# Fitting a minibinder to a leucine-rich repeat-containing protein

The surface this binder covers is a mostly helical patch of a leucine-rich repeat-containing protein from Pseudomonadota, with aromatic, aliphatic and polar side chains among many lysines and arginines. All structures and outcomes here are computed from models of the interface, and none is measured.

Target sequence, possibly a single domain: MTELEQQYRQLSFDQRMEMALAADLEPCWRPFLVRDQHAQVKAYFSRRLDLQPDEVALLLADPNQTVRLNCAKRPDLTPEQVAACVNDRDPNLRYFVARNPLLSEDQREQLMDDEDELVRIAVRKGPKQRGTRARPGQAEMIR

Starting 73-residue binder: QSKRELLIKIYSFIEYLAKKFKDDDDKQDDVDFVLNLYAAFVDNFIDIDEFLRRFKQVMGPDLFEQLIDVLNQ

This is the structural model for those sequences.
């Protein structure tokens, strides 16, 4: 067992949660955080903007759906990762990927027939376009 | 309480979320999800337990506890 591994195992839950959110996180802790035994630590770590591609891949394969969900919302998924989310057992993941612009036409047709009503609603809206969402004070908010 | 009272409280909380996150593009997708989830609850496609379960998973435990506090008032 490495010195770092021993130090990490001595940290309390609260300390690991604080570390997962830390702005100045030391890189040596990232392999432990992405593989933490507690899903909540991984869920917090998965919200970081600075995740590396190999960390995203691990988190999208996580058995916990909240961990996977946080990664499924990312705009920078690969086409393979998008395909995995389309087939995820959790309808919340399928909902958030349903508007991903990388969906193929076959994947859209699959989601149009999804068992979950919310997934079907999401895919019918079409590909997500940044900056088109109405904000207070815009004409779209008047309706 | 009654379903009507739950619907009023949930909708008011959704309006609060929409205002809170109006300038946060990443969170606006979450608010849209909650609006669709609310519509499904109104139309009886899901029950209150399913609504709360999916709300917590998407919005997180902090906003879930705030919602629970509102529903218990």
């Amino acid at each position: 067992m490495t010195e770092l591994e021993q130090q990490y195992r001595q940290l309390s839950f609260d300390q690991r949660m604080e570390m997962a959110l830390a702005a100045d996180l030391e890189p040596c802790w990232r392999p432990f955080l992405v593989r933490d035994q507690h899903a909540q630590v991984k869920a917090y770590f998965s919200r970081r903007l600075d995740l590396q591609p190999d960390e995203v891949a691990l988190l999208l394969a996580d058995p916990n759906q909240t961990v996977r969900l946080n990664c499924a919302k990312r705009p920078d998924l690969t086409p393979e990762q998008v395909a995995a989310c389309v087939n995820d057992r959790d309808p919340n993941l399928r909902y958030f990927v349903a508007r991903n612009p990388l969906l193929s036409e076959d994947q859209r047709e699959q989601l149009m027939d999804d068992e979950d009503e919310l997934v079907r609603i999401a895919v019918r809206k079409g590909p997500k376009q940044r900056g088109t969402r109405a904000r207070p004070g815009q004409a779209e908010m008047i309706r | 309480q009654s379903k009507r009272e739950l619907l009023i409280k949930i909708y008011s909380f959704i309006e609060y979320l929409a205002k809170k996150f109006k300038d946060d593009d990443d969170k606006q997708d979450d608010v849209d999800f909650v609006l669709n989830l609310y519509a499904a609850f109104v139309d009886n496609f899901i029950d209150i337990d399913e609504f709360l379960r999916r709300f917590k998973q998407v919005m997180g435990p902090d906003l879930f506890e705030q919602l629970i506090d509102v529903l218990n008032q």

Each variant carries substitutions in the binder and is compared with the reference, meaning the best design so far.

## The loops and the helical face

K22L/F45W changes two loop residues: Lys22, which grazes target Arg135, and Phe45, which rests against target Glu117. The variant is a poorer predicted binder and is dropped. It docks differently, with Leu22 at target Lys125 and Trp45 against target Ala39, Gln40, Ala43 and Thr66. The added hydrophobic surface may favor a competing placement.

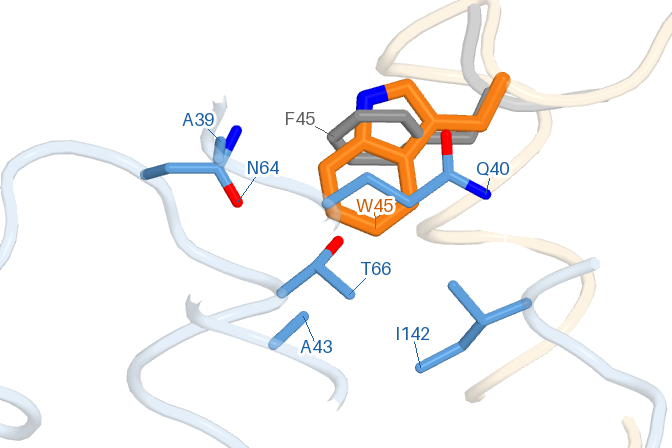
F45W near target Ala39, Gln40, Ala43 and Thr66, with the old binder laid onto the new pose (old side chain gray, new one orange, target residues blue). Dashes in these pictures mark polar contacts in a single prediction; a bond that most other predictions lack is treated as absent in the text.

F33N/R53P replaces Phe33 in helix 2, which nestles among target Asn92, Tyr95, Phe96 and Leu118, and Arg53 in helix 3, which has no lasting target contact. Predicted affinity falls, so the starting design remains the reference. The binder sits differently, and neither new residue engages the target. Lost aromatic packing, a proline disturbing the helix, or both could be responsible.

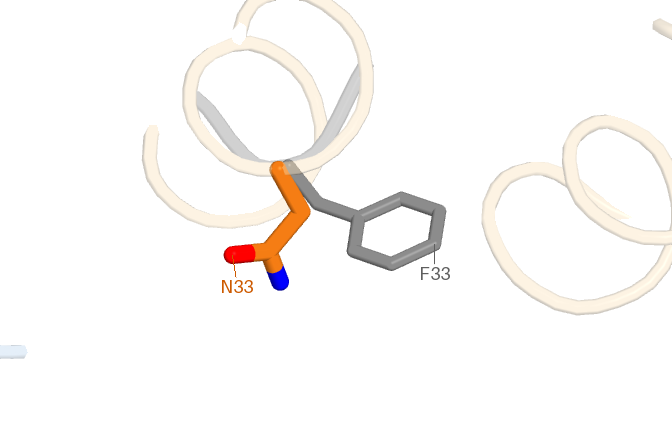
F33N with the old binder laid onto the new pose and no target residue near enough to draw.

D24S alters a loop aspartate that has no steady partner on the target. Predicted affinity is essentially unchanged, and the substitution is not kept. Serine finds no partner either, which probably explains the indifference.

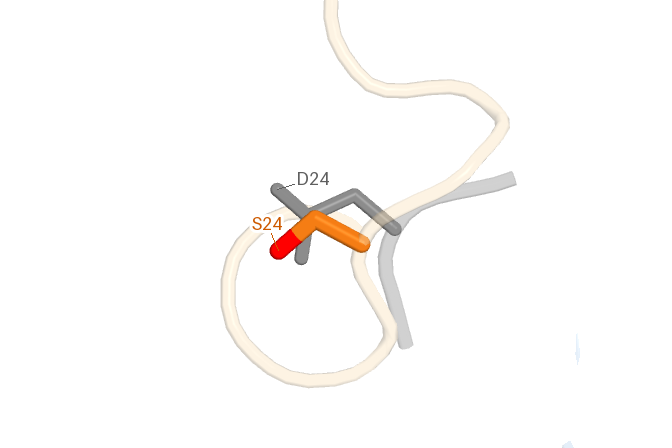
D24S, with no target residue close enough to show.

F45Y/Q57I adds a hydroxyl to the ring beside target Glu117 and replaces Gln57 of helix 3, which hydrogen-bonds to target Gln65, Thr66 and Asp90. The pair comes out ahead in the prediction and becomes the reference. Tyr45 stays against Glu117, while Ile57 lies against target Gln65 and Asn92 and has a backbone hydrogen bond to Thr66. Elsewhere, binder Asp26 gains salt bridges to target Arg47 and Lys73, and binder Lys27 settles against that arginine. Nonpolar packing may serve better than hydrogen bonds that compete with water, though neither substitution is tested alone.

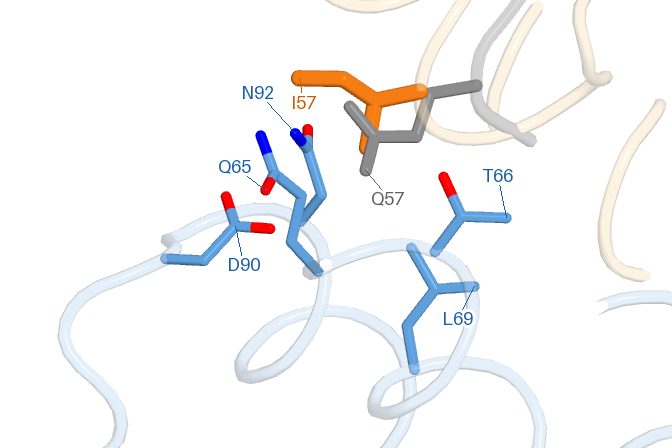
Q57I among target Gln65, Thr66, Leu69, Asp90 and Asn92.

## Around target Tyr95 and Leu118

N36A/L37Y changes helix 2 neighbors that both touch target Leu118, with Asn36 also hydrogen-bonding to target Tyr95. Predicted affinity falls sharply, and the reference stands. The binder cannot be placed reliably, so there are no new contacts to interpret. Alanine cannot make the side-chain hydrogen bond, and tyrosine may be too bulky here.

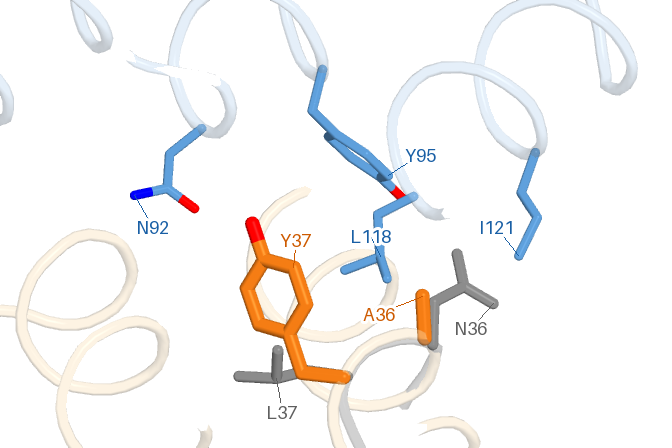
N36A/L37Y laid onto the earlier design's pose, beside target Asn92, Tyr95, Leu118 and Ile121.

F33Y/I57D alters the ring lying on target Tyr95, Phe96 and Leu118, along with the isoleucine against target Gln65 and Asn92. This is a much poorer predicted binder and is set aside. Tyr33 preserves the packing and hydrogen-bonds to Asn92, but Asp57 only brushes the target, and binder Asp26 and Lys27 lose hold of target Arg47. A carboxylate near target Asp90 is a plausible culprit, although the tyrosine cannot be cleared.

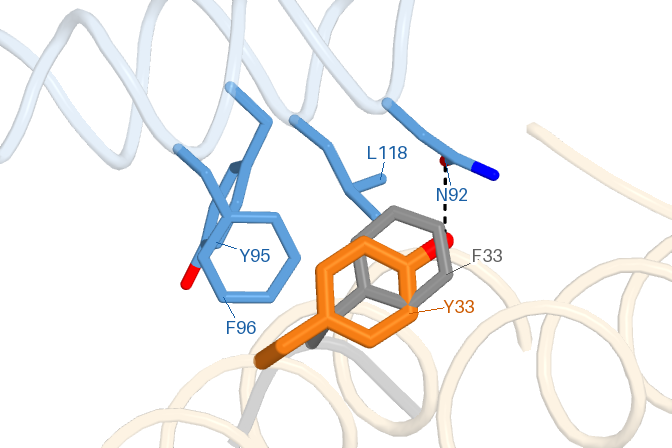
F33Y against target Asn92, Tyr95, Phe96 and Leu118.

D32M replaces a helix 2 aspartate that only skims target Tyr95. It is predicted to weaken binding greatly and is discarded. No dependable docking emerges, and the faint original contact does not explain so large a loss. Perhaps the negative charge matters at a distance, with target Arg99 and Lys125 nearby.

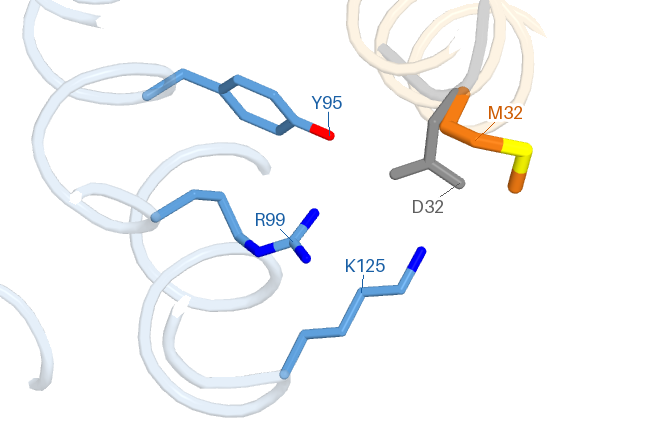
D32M laid onto the earlier design's pose, near target Tyr95, Arg99 and Lys125.

F33M/I57L puts other hydrophobic residues in place of Phe33, on target Tyr95, Phe96 and Leu118, and Ile57, on target Gln65 and Asn92. The variant comes out far behind in the prediction and goes no further. Its position on the target is uncertain, which suggests that at least one site needs a particular shape as well as nonpolar character.

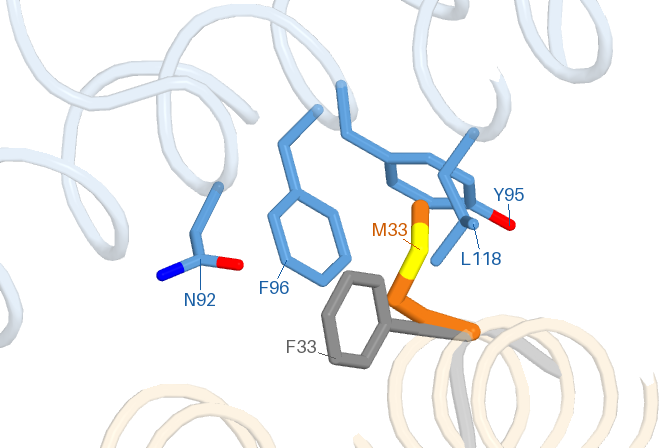
F33M laid onto the earlier design's pose, with target Asn92, Tyr95, Phe96 and Leu118.

## The charged rim and its neighbors

D29F/D32E removes the salt bridge from Asp29 to target Lys128 and lengthens the acid that skims target Tyr95. Predicted affinity rises, and both substitutions enter the reference. Phe29 lies against target Lys73, Phe96, Arg99 and Lys128, while Glu32 hydrogen-bonds to Tyr95 and forms salt bridges with target Arg99 and Lys125. The ring probably exploits the hydrocarbon stems of the basic residues, and glutamate's extra methylene seems to bring its charge within reach. Their shares of the gain cannot be separated.

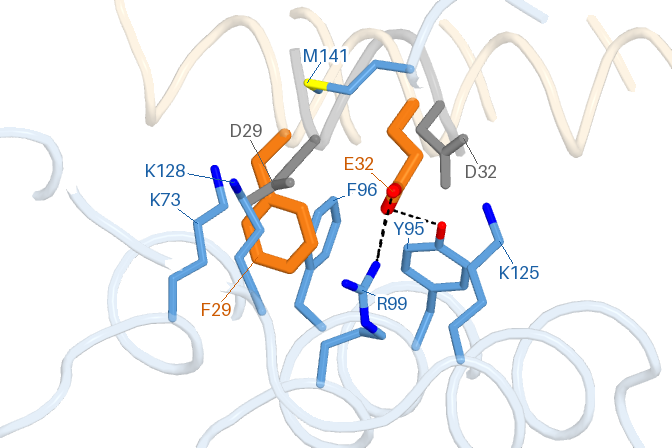
D29F/D32E facing target Lys73, Tyr95, Phe96, Arg99, Lys125 and Lys128.

R54V exchanges a helix 3 arginine that hydrogen-bonds to target Asn92 and pairs with target Asp116. Predicted affinity is far lower, so the arginine stays. The model finds no convincing placement, presumably because valine has neither the reach nor the charge to hold this acidic spot.

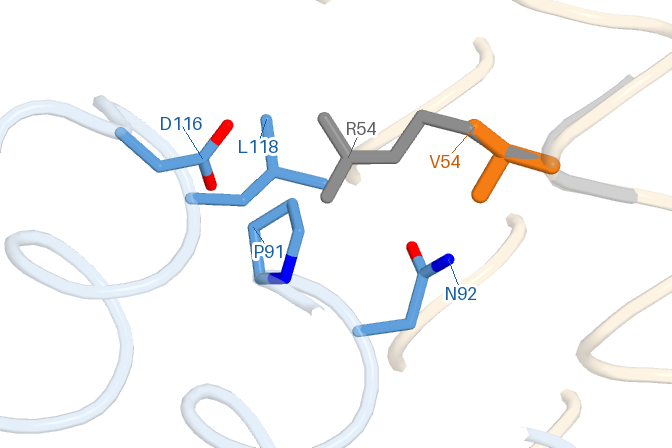
R54V laid onto the earlier design's pose, near target Pro91, Asn92, Asp116 and Leu118.

Q28L/L37V changes Gln28 of helix 2, which has no stable target contact in the reference, and Leu37, which leans on target Leu118. The result is a far poorer predicted binder, and neither change is retained. The bound arrangement is unreliable. Valine is shorter than leucine and less suited to a helix, which may matter, though Leu28 could also contribute.

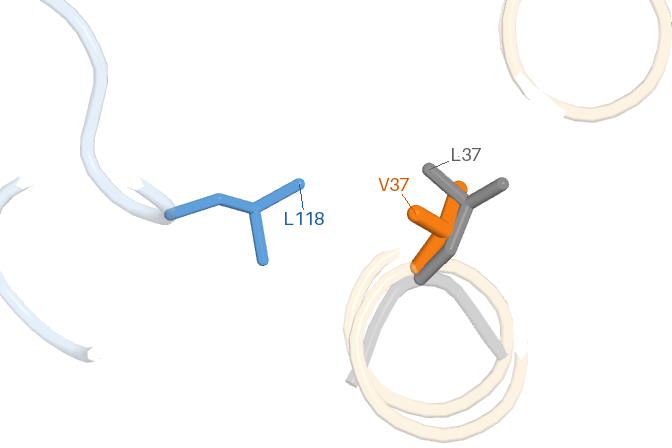
L37V beside target Leu118.

D26S removes the helix 2 carboxylate that bridges target Arg47 and Lys73. Predicted affinity falls steeply, leaving the reference in place. Ser26 holds nothing on the target and the binder shifts, separating its Lys27 from target Arg47 and its Ile57 from target Asn92. Those salt bridges appear to help position the whole binder.

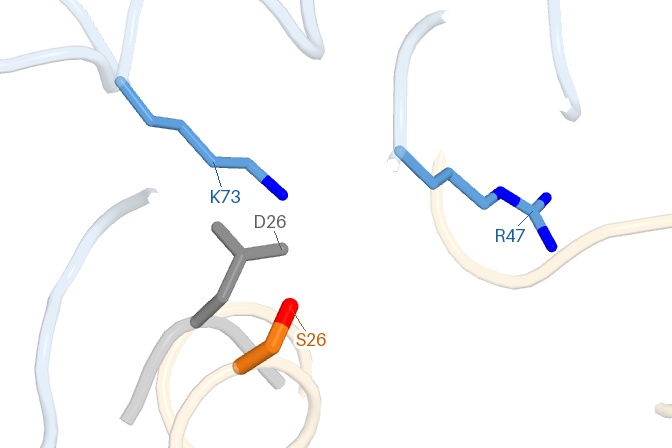
D26S with target Arg47 and Lys73.

N36D puts a charge on the residue that hydrogen-bonds to target Tyr95 and touches target Leu118. It is predicted to strengthen binding greatly and gives the new reference. Asp36 keeps the hydrogen bond, presses against Tyr95 and adds a salt bridge to target Lys125, while binder Glu32 gains one to target Lys128. The likely benefit is complementary charge with almost no change in shape.

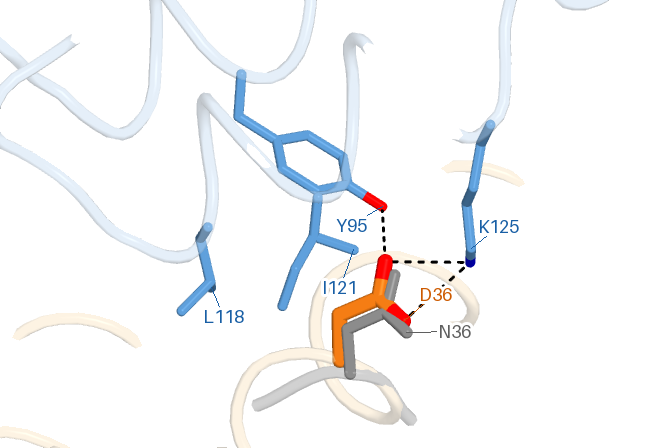
N36D among target Tyr95, Leu118, Ile121 and Lys125.

F29D/D36N restores two starting residues, replacing the ring against target Lys73, Phe96, Arg99 and Lys128 and the acid at target Tyr95 and Lys125. The variant lands far behind in the prediction and is not adopted. Asp29 pairs with target Lys128 and Arg130, but Asn36 lacks the bridge to Lys125. Also lost are the salt bridges from binder Asp26 to target Lys73 and binder Glu32 to target Lys128, and binder Asp25's hydrogen bond to the target Gly131 backbone. Undoing N36D probably explains much of this, leaving the role of position 29 unclear.

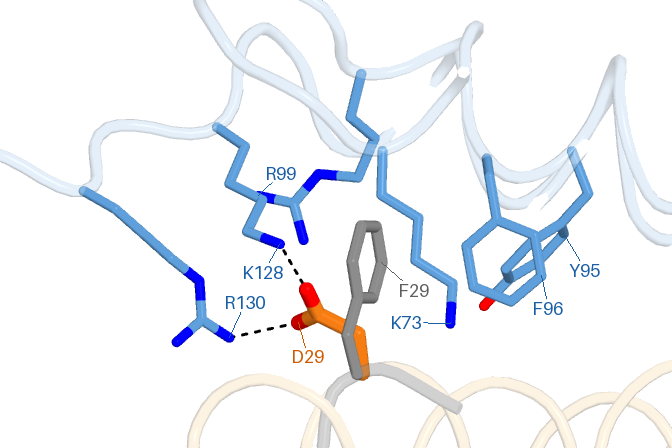
F29D near target Lys73, Phe96, Arg99, Lys128 and Arg130.

## The loops and the start of helix 2

D23E/Y45F lengthens a loop acid in glancing contact with target Arg133 and strips the hydroxyl from the ring on target Glu117. The prediction is about level, and the reference is unchanged. Glu23 and Phe45 touch those same partners only lightly, so both sites look peripheral. This hints that Ile57 matters more than Tyr45 in their earlier joint gain.

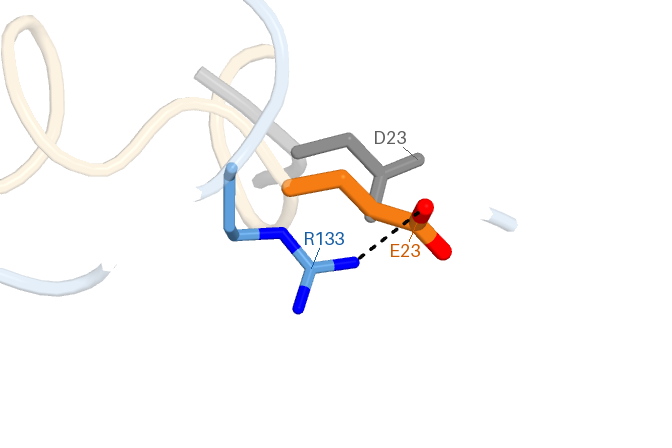
D23E next to target Arg133.

K27Y/F29Q replaces Lys27, which lies against the like-charged target Arg47, and Phe29, which contacts target Lys73, Phe96, Arg99 and Lys128. Predicted affinity holds roughly steady, and the pair is not carried forward. Tyr27 hydrogen-bonds to Arg47 and rests on it and target Ile142. Gln29 keeps the ring's partners except Arg99, while binder Glu32 packs against target Lys128 but loses its bridge to target Lys125. Relief of repulsion may offset a loss at position 29, or both sites may simply be tolerant.

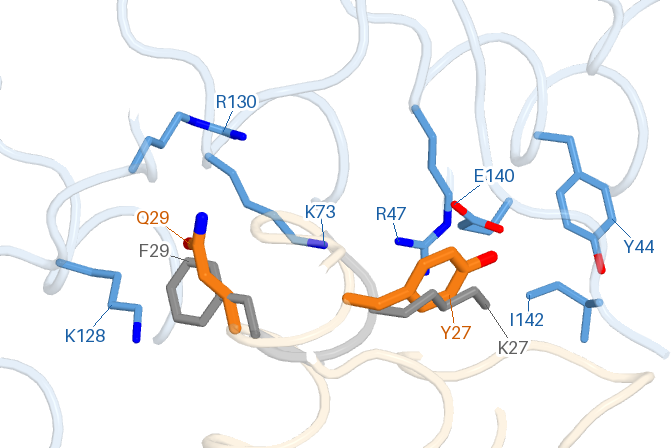
K27Y/F29Q with target residues including Arg47, Lys73, Lys128 and Ile142.

## The interface as a whole

The best design carries D29F/D32E/N36D/F45Y/Q57I. Its predicted affinity is far higher than that of the starting binder, and its interface is modelled with confidence.

Final sequence: QSKRELLIKIYSFIEYLAKKFKDDDDKQFDVEFVLDLYAAFVDNYIDIDEFLRRFKIVMGPDLFEQLIDVLNQ

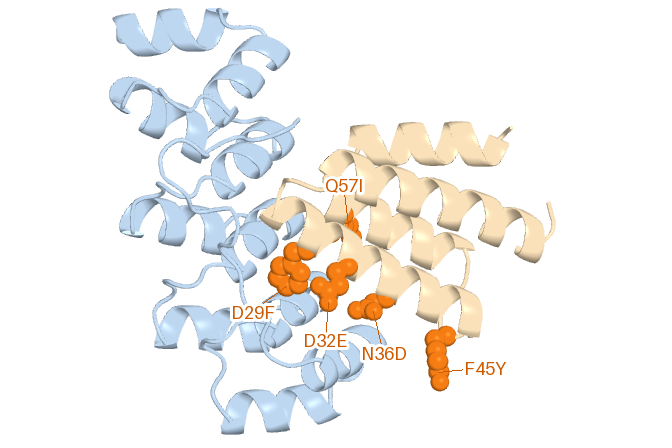
The whole final complex, with the target pale blue, the binder pale orange and side chains that differ from the start as orange spheres.

The predictions favor a helix 2 with a hydrophobic center flanked by acids. Binder Phe33 covers target Tyr95, Phe96 and Leu118, with binder Leu37 alongside. The acids that count are binder Asp26, facing target Arg47, Lys73 and Arg130; binder Glu32, reaching target Arg99, Lys125 and Lys128; and binder Asp36, meeting target Tyr95 and Lys125. Single substitutions support negative charge at each of these positions.

On binder helix 3, the predictions favor Arg54 for target Asn92 and Asp116, and probably isoleucine at 57 for packing. Binder position 29 seems to suit a side chain long enough to lie across target Lys73 and Phe96, and it need not be aromatic, since glutamine serves alongside Tyr27. Loop positions 23 and 45 accept conservative changes.

Avoid neutral residues in place of the key acids, or a short nonpolar one in place of Arg54. Reshaping Phe33 or Leu37, putting aspartate or leucine at 57, placing proline in helix 3 and adding hydrophobic bulk to the loops also look unfavorable, though that evidence comes only from paired substitutions.